Antibody Fv design against a TIGR01244 family phosphatase

The target is a TIGR01244 family phosphatase from Oceanospirillales, possibly just one domain of the protein. The site spans its C-terminal helical region, nearby loops and a strand near the N-terminus. All structures and binding effects here are computational predictions, not experimental measurements.

Target sequence: MKYQALSPRYAVAPQIEPQDVTTIKSDGFSIVICNRPDGEVDGQPSADSIRAACEEAGLTFEFCPMTGPNADPADVARLRELLQGESKIFAYCRTGNRSSVFYQLAQE

Starting Fv: VH: QVQLVQSGSELKKPGASVKVSCKASGYTFTSGQMHWVRQAPGQGLEWMGWINTRTGEPTYADDFKGRFVFSLDTSVSTAYLQISSLKAEDTAVYYCARISNRVLTFAYWGQGTLVTVSS VL: DIVMTQSPLSLPVTPGEPASISCKSSQSDSGDFLGVSLLAWYLQKPGQSPQLLIYWASNRFSGVPDRFSGSGSGTDFTLKISRVEAEDVGVYYCKQGVLQTAFGQGTKLEIK

Predicted structure:
């Protein structure tokens, strides 16, 4: 599983599978964010399947779906709040691009 | 109102170091990011990477991993590009640039700093 | 990763005539943003820093004259100048991406 750190506490990745959550935990992440709406392609793991894996592993899961380069203002405010803390955040979507924009939107 | 003001031109010998500054005003400096872009004489723009101005963490484009170091002094709202072990091919204009969230691209540019490396 | 290819690289134009510049991306980003491409166009006038002209493929930035227009989607994009003026001389760059990004090689527009 490959991901890119945008800061010491925020990394972005393409779509993950439920079994990737144990690696994410072992790499020190405690929060997983999904920026991908369900049902974009056949065979896409549901956000709920990732949420269930996160809960089993003791990670916090946040569902912040984005369809364009915009995000729900409440989701952006939530990310700003999380970035004030010490937790490491792993954000994913189809390619990582929406998760990168999400991080950028939280910077202002 | 947003302004990025860079330090003046530099003339250096091979093997020396240079530190280019980019002072920001008209916005909250620690709100996100500062990008660096290189332009060699007669050549196009090359994206070098960016630094997170809140955390100080840099990200470098593949061709700029090594002798190029991004840093900050948040007390004076300034980003820095340091180039060590200067080579003749480092001769270029170096720009700082900032993303605007309204457009999600570089809306603001510094005036550029010419670094000349000559023996 | 992303490679942006512009054509032509040199564009001599008679004042008052139209100009067209092509930009092709090695990767579409429109599948990530509901058909929107984060494709920008910049003009670098002689002796100046680059300035933003077009964002999201087709939106003019504040203060940009309406003779400039952008179009395209997927991997193929076009910048058009309906009637070239002397002040339009410079190098035009396309760019795709936000925190991971790449510029095209540039198109030098000259008055012939």
């Amino acid at each position: 599983m490959k991901y890119q750190a945008l800061s010491p506490r925020y990394a972005v990745a393409p779509q993950i599978e439920p079994q990737d959550v144990t690696t994410i935990k072992s790499d020190g992440f405690s929060i997983v964010i999904c920026n991908r709406p369900d049902g974009e392609v056949d065979g896409q793991p549901s956000a709920d399947s990732i949420r269930a894996a996160c809960e089993e592993a003791g990670l916090t899961f946040e569902f912040c779906p984005m369809t364009g380069p915009n995000a729900d203002p409440a989701d952006v405010a939530r990310l700003r709040e999380l970035l004030q803390g010490e937790s490491k955040i792993f954000a994913y979507c189809r390619t990582g691009n929406r998760s990168s924009v999400f991080y950028q939107l939280a910077q202002e | 109102q947003v302004q990025l003001v860079q330090s003046g031109s530099e003339l250096k010998k091979p093997g020396a170091s240079v530190k280019v500054s980019c002072k920001a005003s008209g916005y909250t400096f620690t709100s996100g990011q500062m990008h660096w872009v290189r332009q060699a004489p007669g050549q196009g723009l090359e994206w070098m990477g960016w630094i997170n101005t809140r955390t100080g963490e840099p990200t470098y484009a593949d061709d700029f991993k090594g002798r190029f170091v991004f840093s900050l002094d948040t007390s004076v709202s300034t980003a820095y590009l340091q180039i060590s072990s200067l080579k003749a091919e480092d001769t270029a204009v170096y720009y700082c640039a900032r993303i605007s969230n309204r457009v999600l691209t570089f809306a603001y540019w510094g005036q550029g700093t010419l670094v000349t490396v000559s023996s | 990763d992303i490679v942006m290819t512009q054509s032509p690289l040199s564009l001599p134009v008679t004042p008052g005539e139209p100009a067209s510049i092509s930009c092709k991306s090695s990767q579409s980003d429109s599948g990530d943003f509901l058909g929107v491409s984060l494709l920008a166009w910049y003009l670098q006038k002689p002796g100046q820093s680059p300035q933003l002209l077009i964002y999201w493929a087709s939106n003019r930035f504040s203060g940009v004259p309406d003779r400039f227009s952008g179009s395209g989607s997927g991997t193929d994009f076009t910048l058009k100048i309906s009637r070239v003026e002397a002040e339009d001389v410079g190098v035009y760059y396309c760019k795709q991406g936000v925190l991971q990004t790449a510029f095209g090689q540039g198109t030098k527009l000259e008055i012939k």

Binder residues are marked HC (heavy chain) or LC (light chain) and numbered sequentially along each chain; unmarked residues belong to the target. Each candidate is made from, and compared with, the best design so far, the incumbent.

1. LC F33N replaces a CDR-L1 phenylalanine that lies against Gly68, Pro69, Asn97, Arg98 and Val101. The mutation is a predicted loss for binding. LC Asn33 only grazes Glu40 and Arg94, and hydrogen bonds from LC Asp32 to Asn97 and LC Leu34 to Thr67 disappear, although LC Val98 picks up Ser100. A small amide probably cannot fill the ring's space or hold the loop in place.

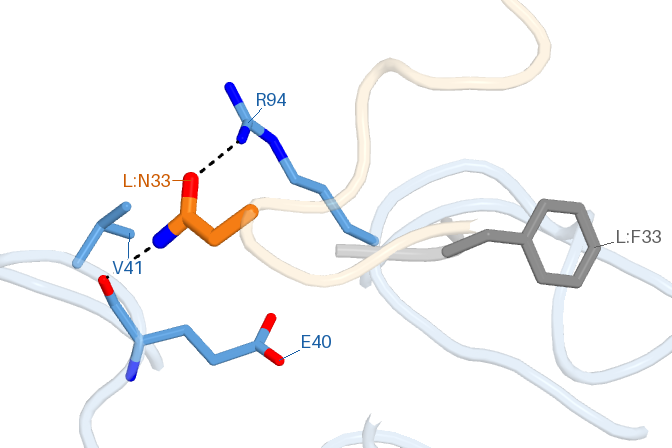
LC F33N near Glu40, Val41 and Arg94, with the old side chain overlaid in gray, the new one in orange and target residues in blue. These views use one predicted model apiece and draw its polar contacts as dashes; the discussion ignores those that don't recur across predictions.

2. HC S31D and HC R98D change a serine that brushes Gln107 and Glu108 and an arginine that forms a salt bridge with Glu108. Predicted outcome: a large loss of affinity. The candidate has no reliable bound arrangement. Removing the salt bridge and adding two carboxylates near Glu108 plausibly causes repulsion, but neither mutation is tested alone.

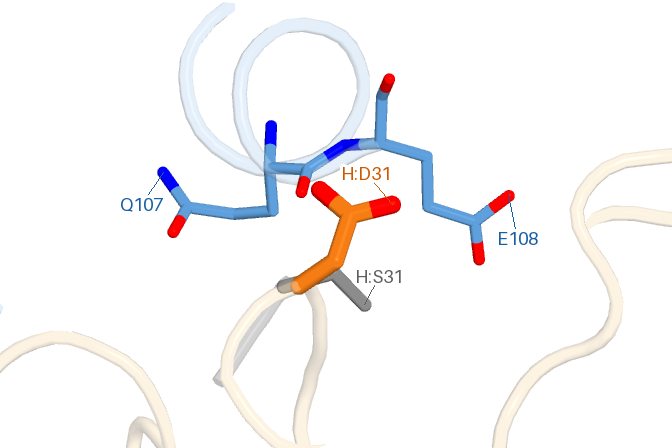
HC S31D overlaid on the earlier design's pose, beside Gln107 and Glu108.

3. HC L104Y and LC L34Q replace two leucines, the first touching Val101 and the second resting on Thr67 with a backbone-to-backbone hydrogen bond. When both go in, predicted affinity falls sharply. The Fv cannot be placed with confidence. Tyrosine may crowd Val101, or glutamine may disturb CDR-L1; their effects cannot be separated.

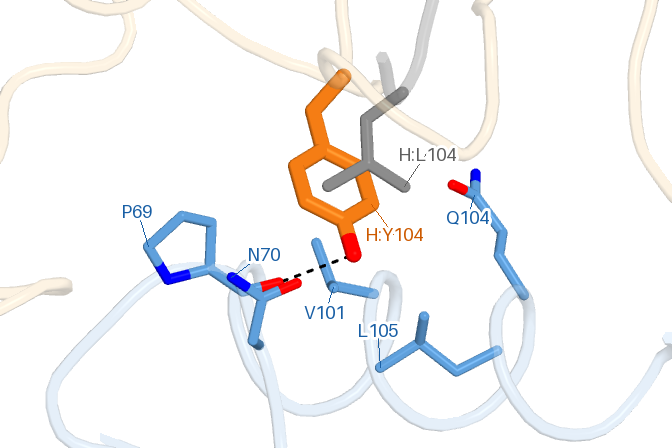
HC L104Y with Pro69, Asn70, Val101, Gln104 and Leu105.

4. LC G31E and LC N59K alter a glycine at the fringe of Arg94 and a CDR-L2 asparagine with no lasting target contact. The modelled mutant looks like an improvement and becomes the incumbent. LC Glu31 still only skims Arg94, and LC Lys59 has no steady partner. Longer-range attraction between glutamate and arginine is possible, but the contacts do not explain the gain.

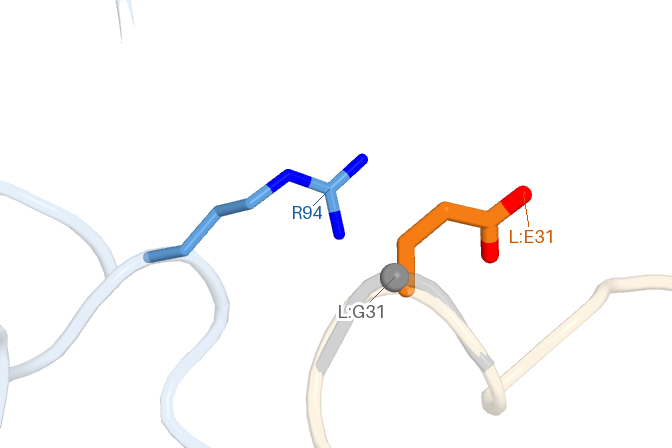
LC G31E beside Arg94.

5. HC S31R replaces a serine that, in the incumbent, touches Glu108 and shares a backbone hydrogen bond with it. With arginine present, the binder's hold is expected to stay about the same, so serine remains. HC Arg31 touches Glu108 and bonds to its backbone, but forms no salt bridge and approaches the like-charged Arg80, which may offset any benefit.

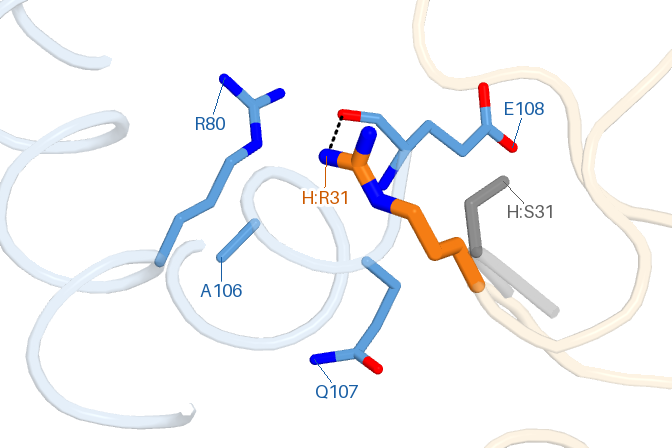
HC S31R with Arg80, Gln107 and Glu108.

6. LC D32N and LC F33H change neighboring CDR-L1 residues. The aspartate forms salt bridges with Arg94 and Arg98 and hydrogen bonds with Thr95 and Asn97; the phenylalanine sits between Pro69 and Val101. If both are introduced, binding is predicted to weaken greatly. No dependable complex emerges. Asparagine gives up the charge and histidine offers a smaller, more polar ring, so either could contribute.

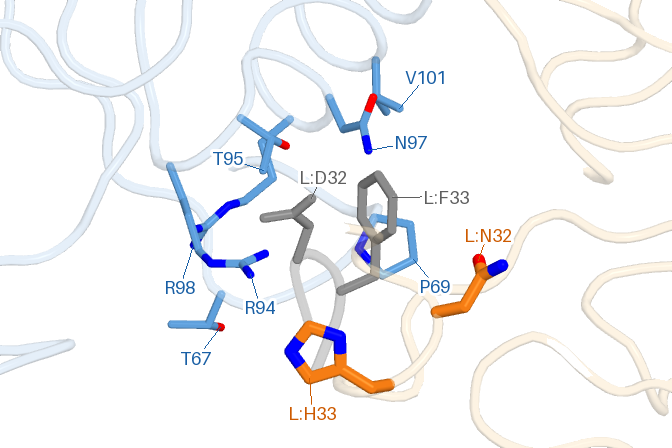
LC D32N and LC F33H overlaid on the earlier design's pose, with Pro69, Arg94, Asn97 and Arg98.

7. HC S100A removes the hydroxyl from a CDR-H3 serine that has no consistent target contact. It is binding-neutral in the prediction and is not kept. Alanine makes only glancing contact with Glu108, suggesting that neither small side chain contributes much.

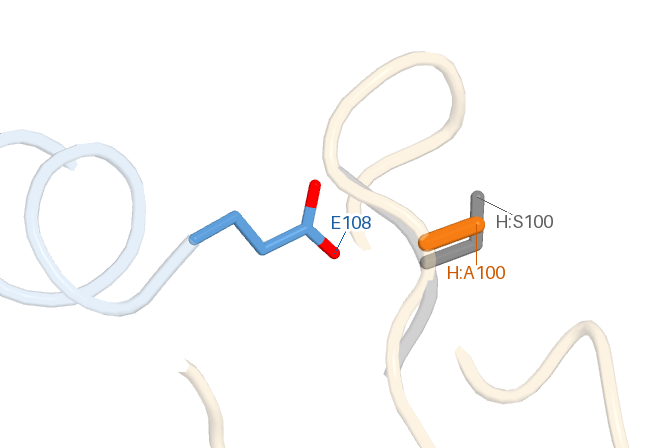
HC S100A near Glu108.

8. HC L104M and LC L99K replace the leucine on Val101 and a CDR-L3 leucine lying against Tyr103 and Gln104. The computed outcome is a steep drop in affinity. The binding geometry becomes uncertain. Lysine may bury a charge against the helix, and flexible methionine may fit less well than leucine, but neither is isolated.

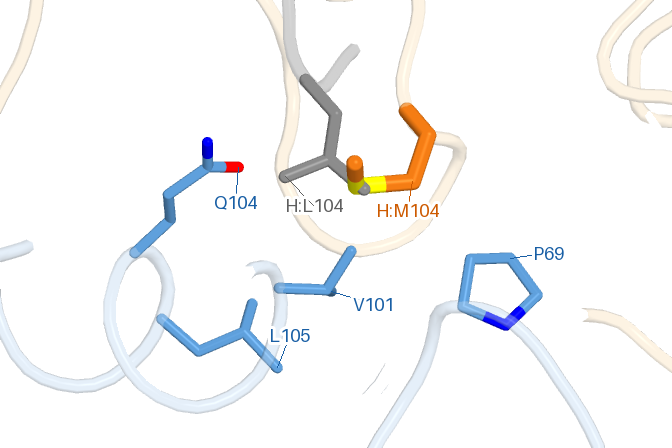
HC L104M with Pro69, Val101, Gln104 and Leu105.

9. LC D32N and LC F33Y neutralize the aspartate that pairs with Arg94 and Arg98 and add a hydroxyl to the ring between Pro69 and Val101. With this pair in the binder, predicted affinity falls a long way. Again there is no trustworthy pose. Candidate 6 shares LC D32N, which casts suspicion on the lost charge without proving the case.

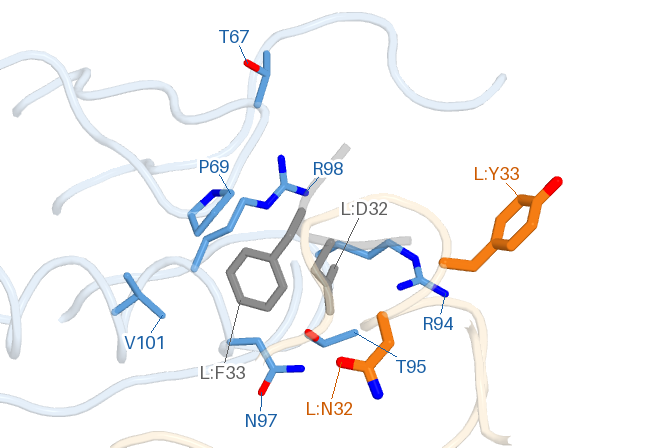
LC D32N and LC F33Y overlaid on the earlier design's pose, with Pro69, Arg94, Asn97 and Arg98.

10. LC L34S and LC Q100F replace the leucine whose backbone bonds to Thr67 and a CDR-L3 glutamine touching Gln4. This mutant looks like a step forward in the model and becomes the incumbent. LC Ser34 keeps the backbone bond and adds a side-chain hydrogen bond to the Thr67 backbone, while LC Phe100 covers both Gln4 and Leu6. The extra polar bond and the wider hydrophobic contact could each help.

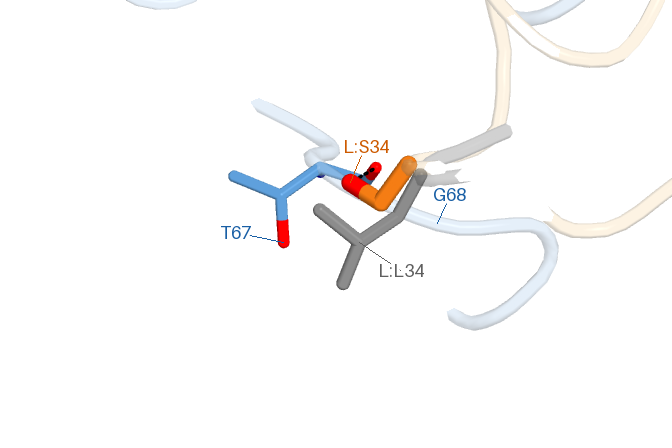
LC L34S beside Thr67 and Gly68.

11. HC N52E replaces a CDR-H2 asparagine that hydrogen-bonds to Tyr103. With glutamate present, the binder's hold is predicted to tighten, giving a new incumbent. HC Glu52 keeps the bond and also lies against Tyr103, probably helped by its length and by a carboxylate's strength as an acceptor. HC Gln33 trades packing for a hydrogen bond with Gln104. The gain comes despite lost bonds from HC Ser31 to Glu108 and HC Asn101 to Leu105, and HC Arg54 nearing Arg9.

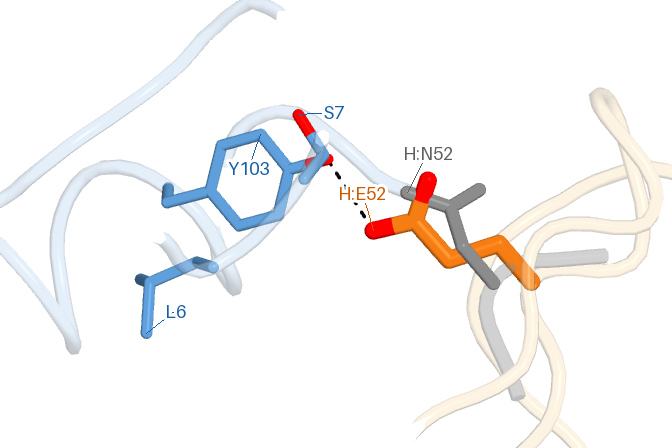
HC N52E with Leu6, Ser7 and Tyr103.

12. LC F33Y and LC F100H replace two phenylalanines, one between Pro69 and Val101, the other on Gln4 and Leu6. If both are introduced, modelled binding stays about level, and the incumbent stands. Tyrosine preserves the ring's contacts and bonds to the Asn97 backbone; histidine loses Leu6, and LC Val36 loses Pro69. These effects may cancel. Tyrosine's apparent tolerance here points further toward LC D32N as the problem in candidate 9.

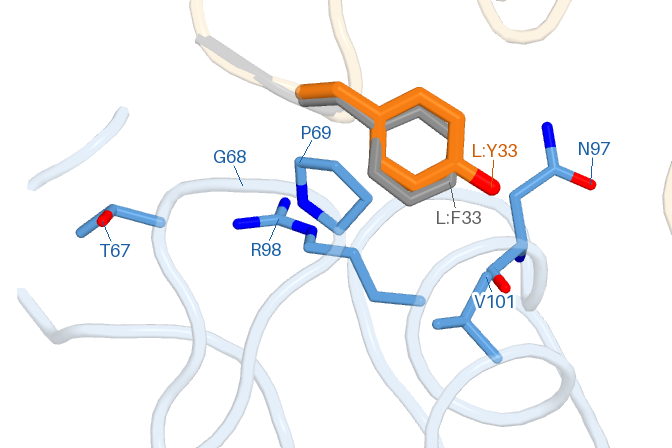
LC F33Y with Gly68, Pro69, Asn97, Arg98 and Val101.

13. HC S31T adds a methyl group to a serine that now just brushes Gln107 and Glu108. The mutation is computed to be neutral for binding and is left out. Threonine rests on Glu108, but, as with arginine, contact at this edge seems to add little.

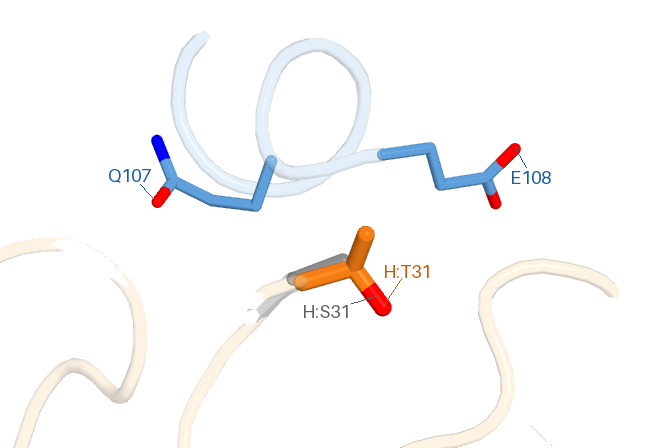
HC S31T beside Gln107 and Glu108.

14. HC L104M and LC F33W change the leucine and phenylalanine that both touch Val101. Predicted outcome: a major loss of affinity. Yet methionine extends to Gln104 and Leu105, tryptophan keeps the ring's partners, and LC Glu31 gains a salt bridge with Arg94. LC Val36 loses Pro69, but the contacts hardly explain so large a drop. Crowding is possible, and HC L104M also appears in candidate 8.

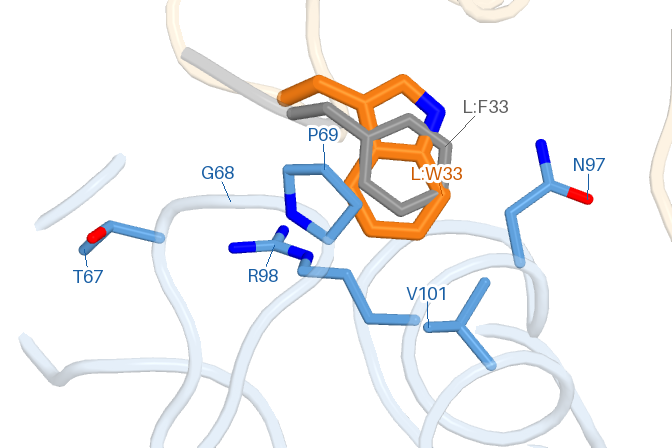
LC F33W with Gly68, Pro69, Asn97, Arg98 and Val101.

15. LC S34T replaces the serine that bonds to the Thr67 backbone through both its main chain and its side chain. When threonine goes in, predicted affinity holds, and the incumbent is unchanged. Both bonds persist, suggesting that either small hydroxyl residue serves.

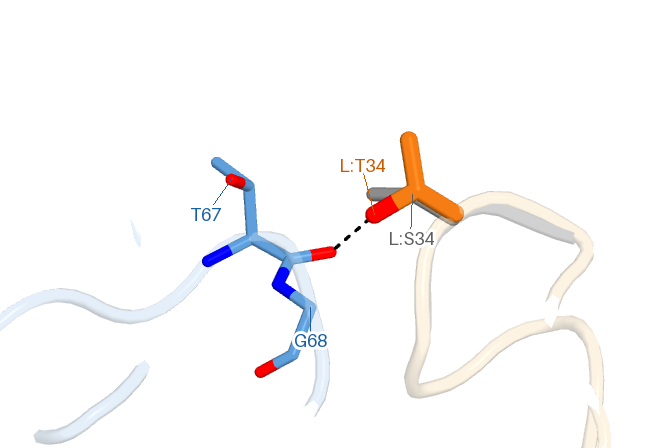
LC S34T beside Thr67 and Gly68.

The best design is candidate 11, carrying HC N52E with LC G31E, L34S, N59K and Q100F. It has a confidently modelled interface and is predicted to bind far better than the starting Fv.

Final Fv: VH: QVQLVQSGSELKKPGASVKVSCKASGYTFTSGQMHWVRQAPGQGLEWMGWIETRTGEPTYADDFKGRFVFSLDTSVSTAYLQISSLKAEDTAVYYCARISNRVLTFAYWGQGTLVTVSS VL: DIVMTQSPLSLPVTPGEPASISCKSSQSDSEDFSGVSLLAWYLQKPGQSPQLLIYWASKRFSGVPDRFSGSGSGTDFTLKISRVEAEDVGVYYCKQGVLFTAFGQGTKLEIK

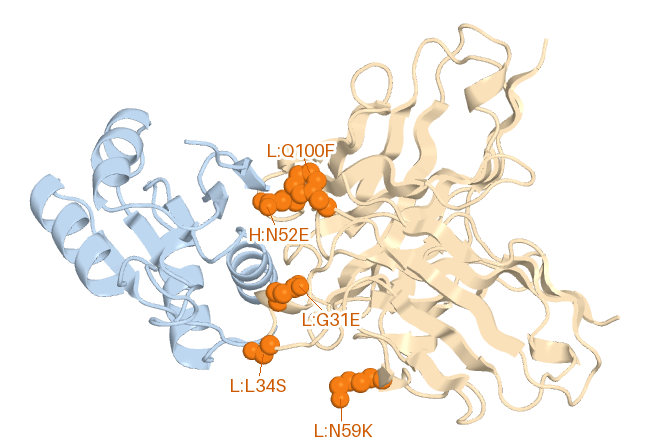
The final complex, with the target pale blue, the binder pale orange and side chains that differ from the start as orange spheres.

The predictions favor a CDR-L1 anchor: aspartate at LC 32 facing Arg94, Thr95 and Asn97, phenylalanine or perhaps tyrosine at LC 33 between Pro69 and Val101, and serine or threonine at LC 34 for the Thr67 backbone. Along the helix, they favor glutamate at HC 52 for Tyr103 and leucine at HC 104 for Val101, with the untested HC Gln33 and HC Asn101 bonding to Gln104. LC Leu99 and LC Phe100 give Leu6 hydrophobic cover, while the substitutions tried alone at HC 31 and HC 100 make little difference.

The clearest thing to avoid is a small polar residue such as asparagine at LC 33. Evidence from paired mutations also argues against neutralizing LC Asp32, replacing HC Leu104, putting tryptophan at LC 33 or lysine at LC 99, and adding acidic side chains near Glu108.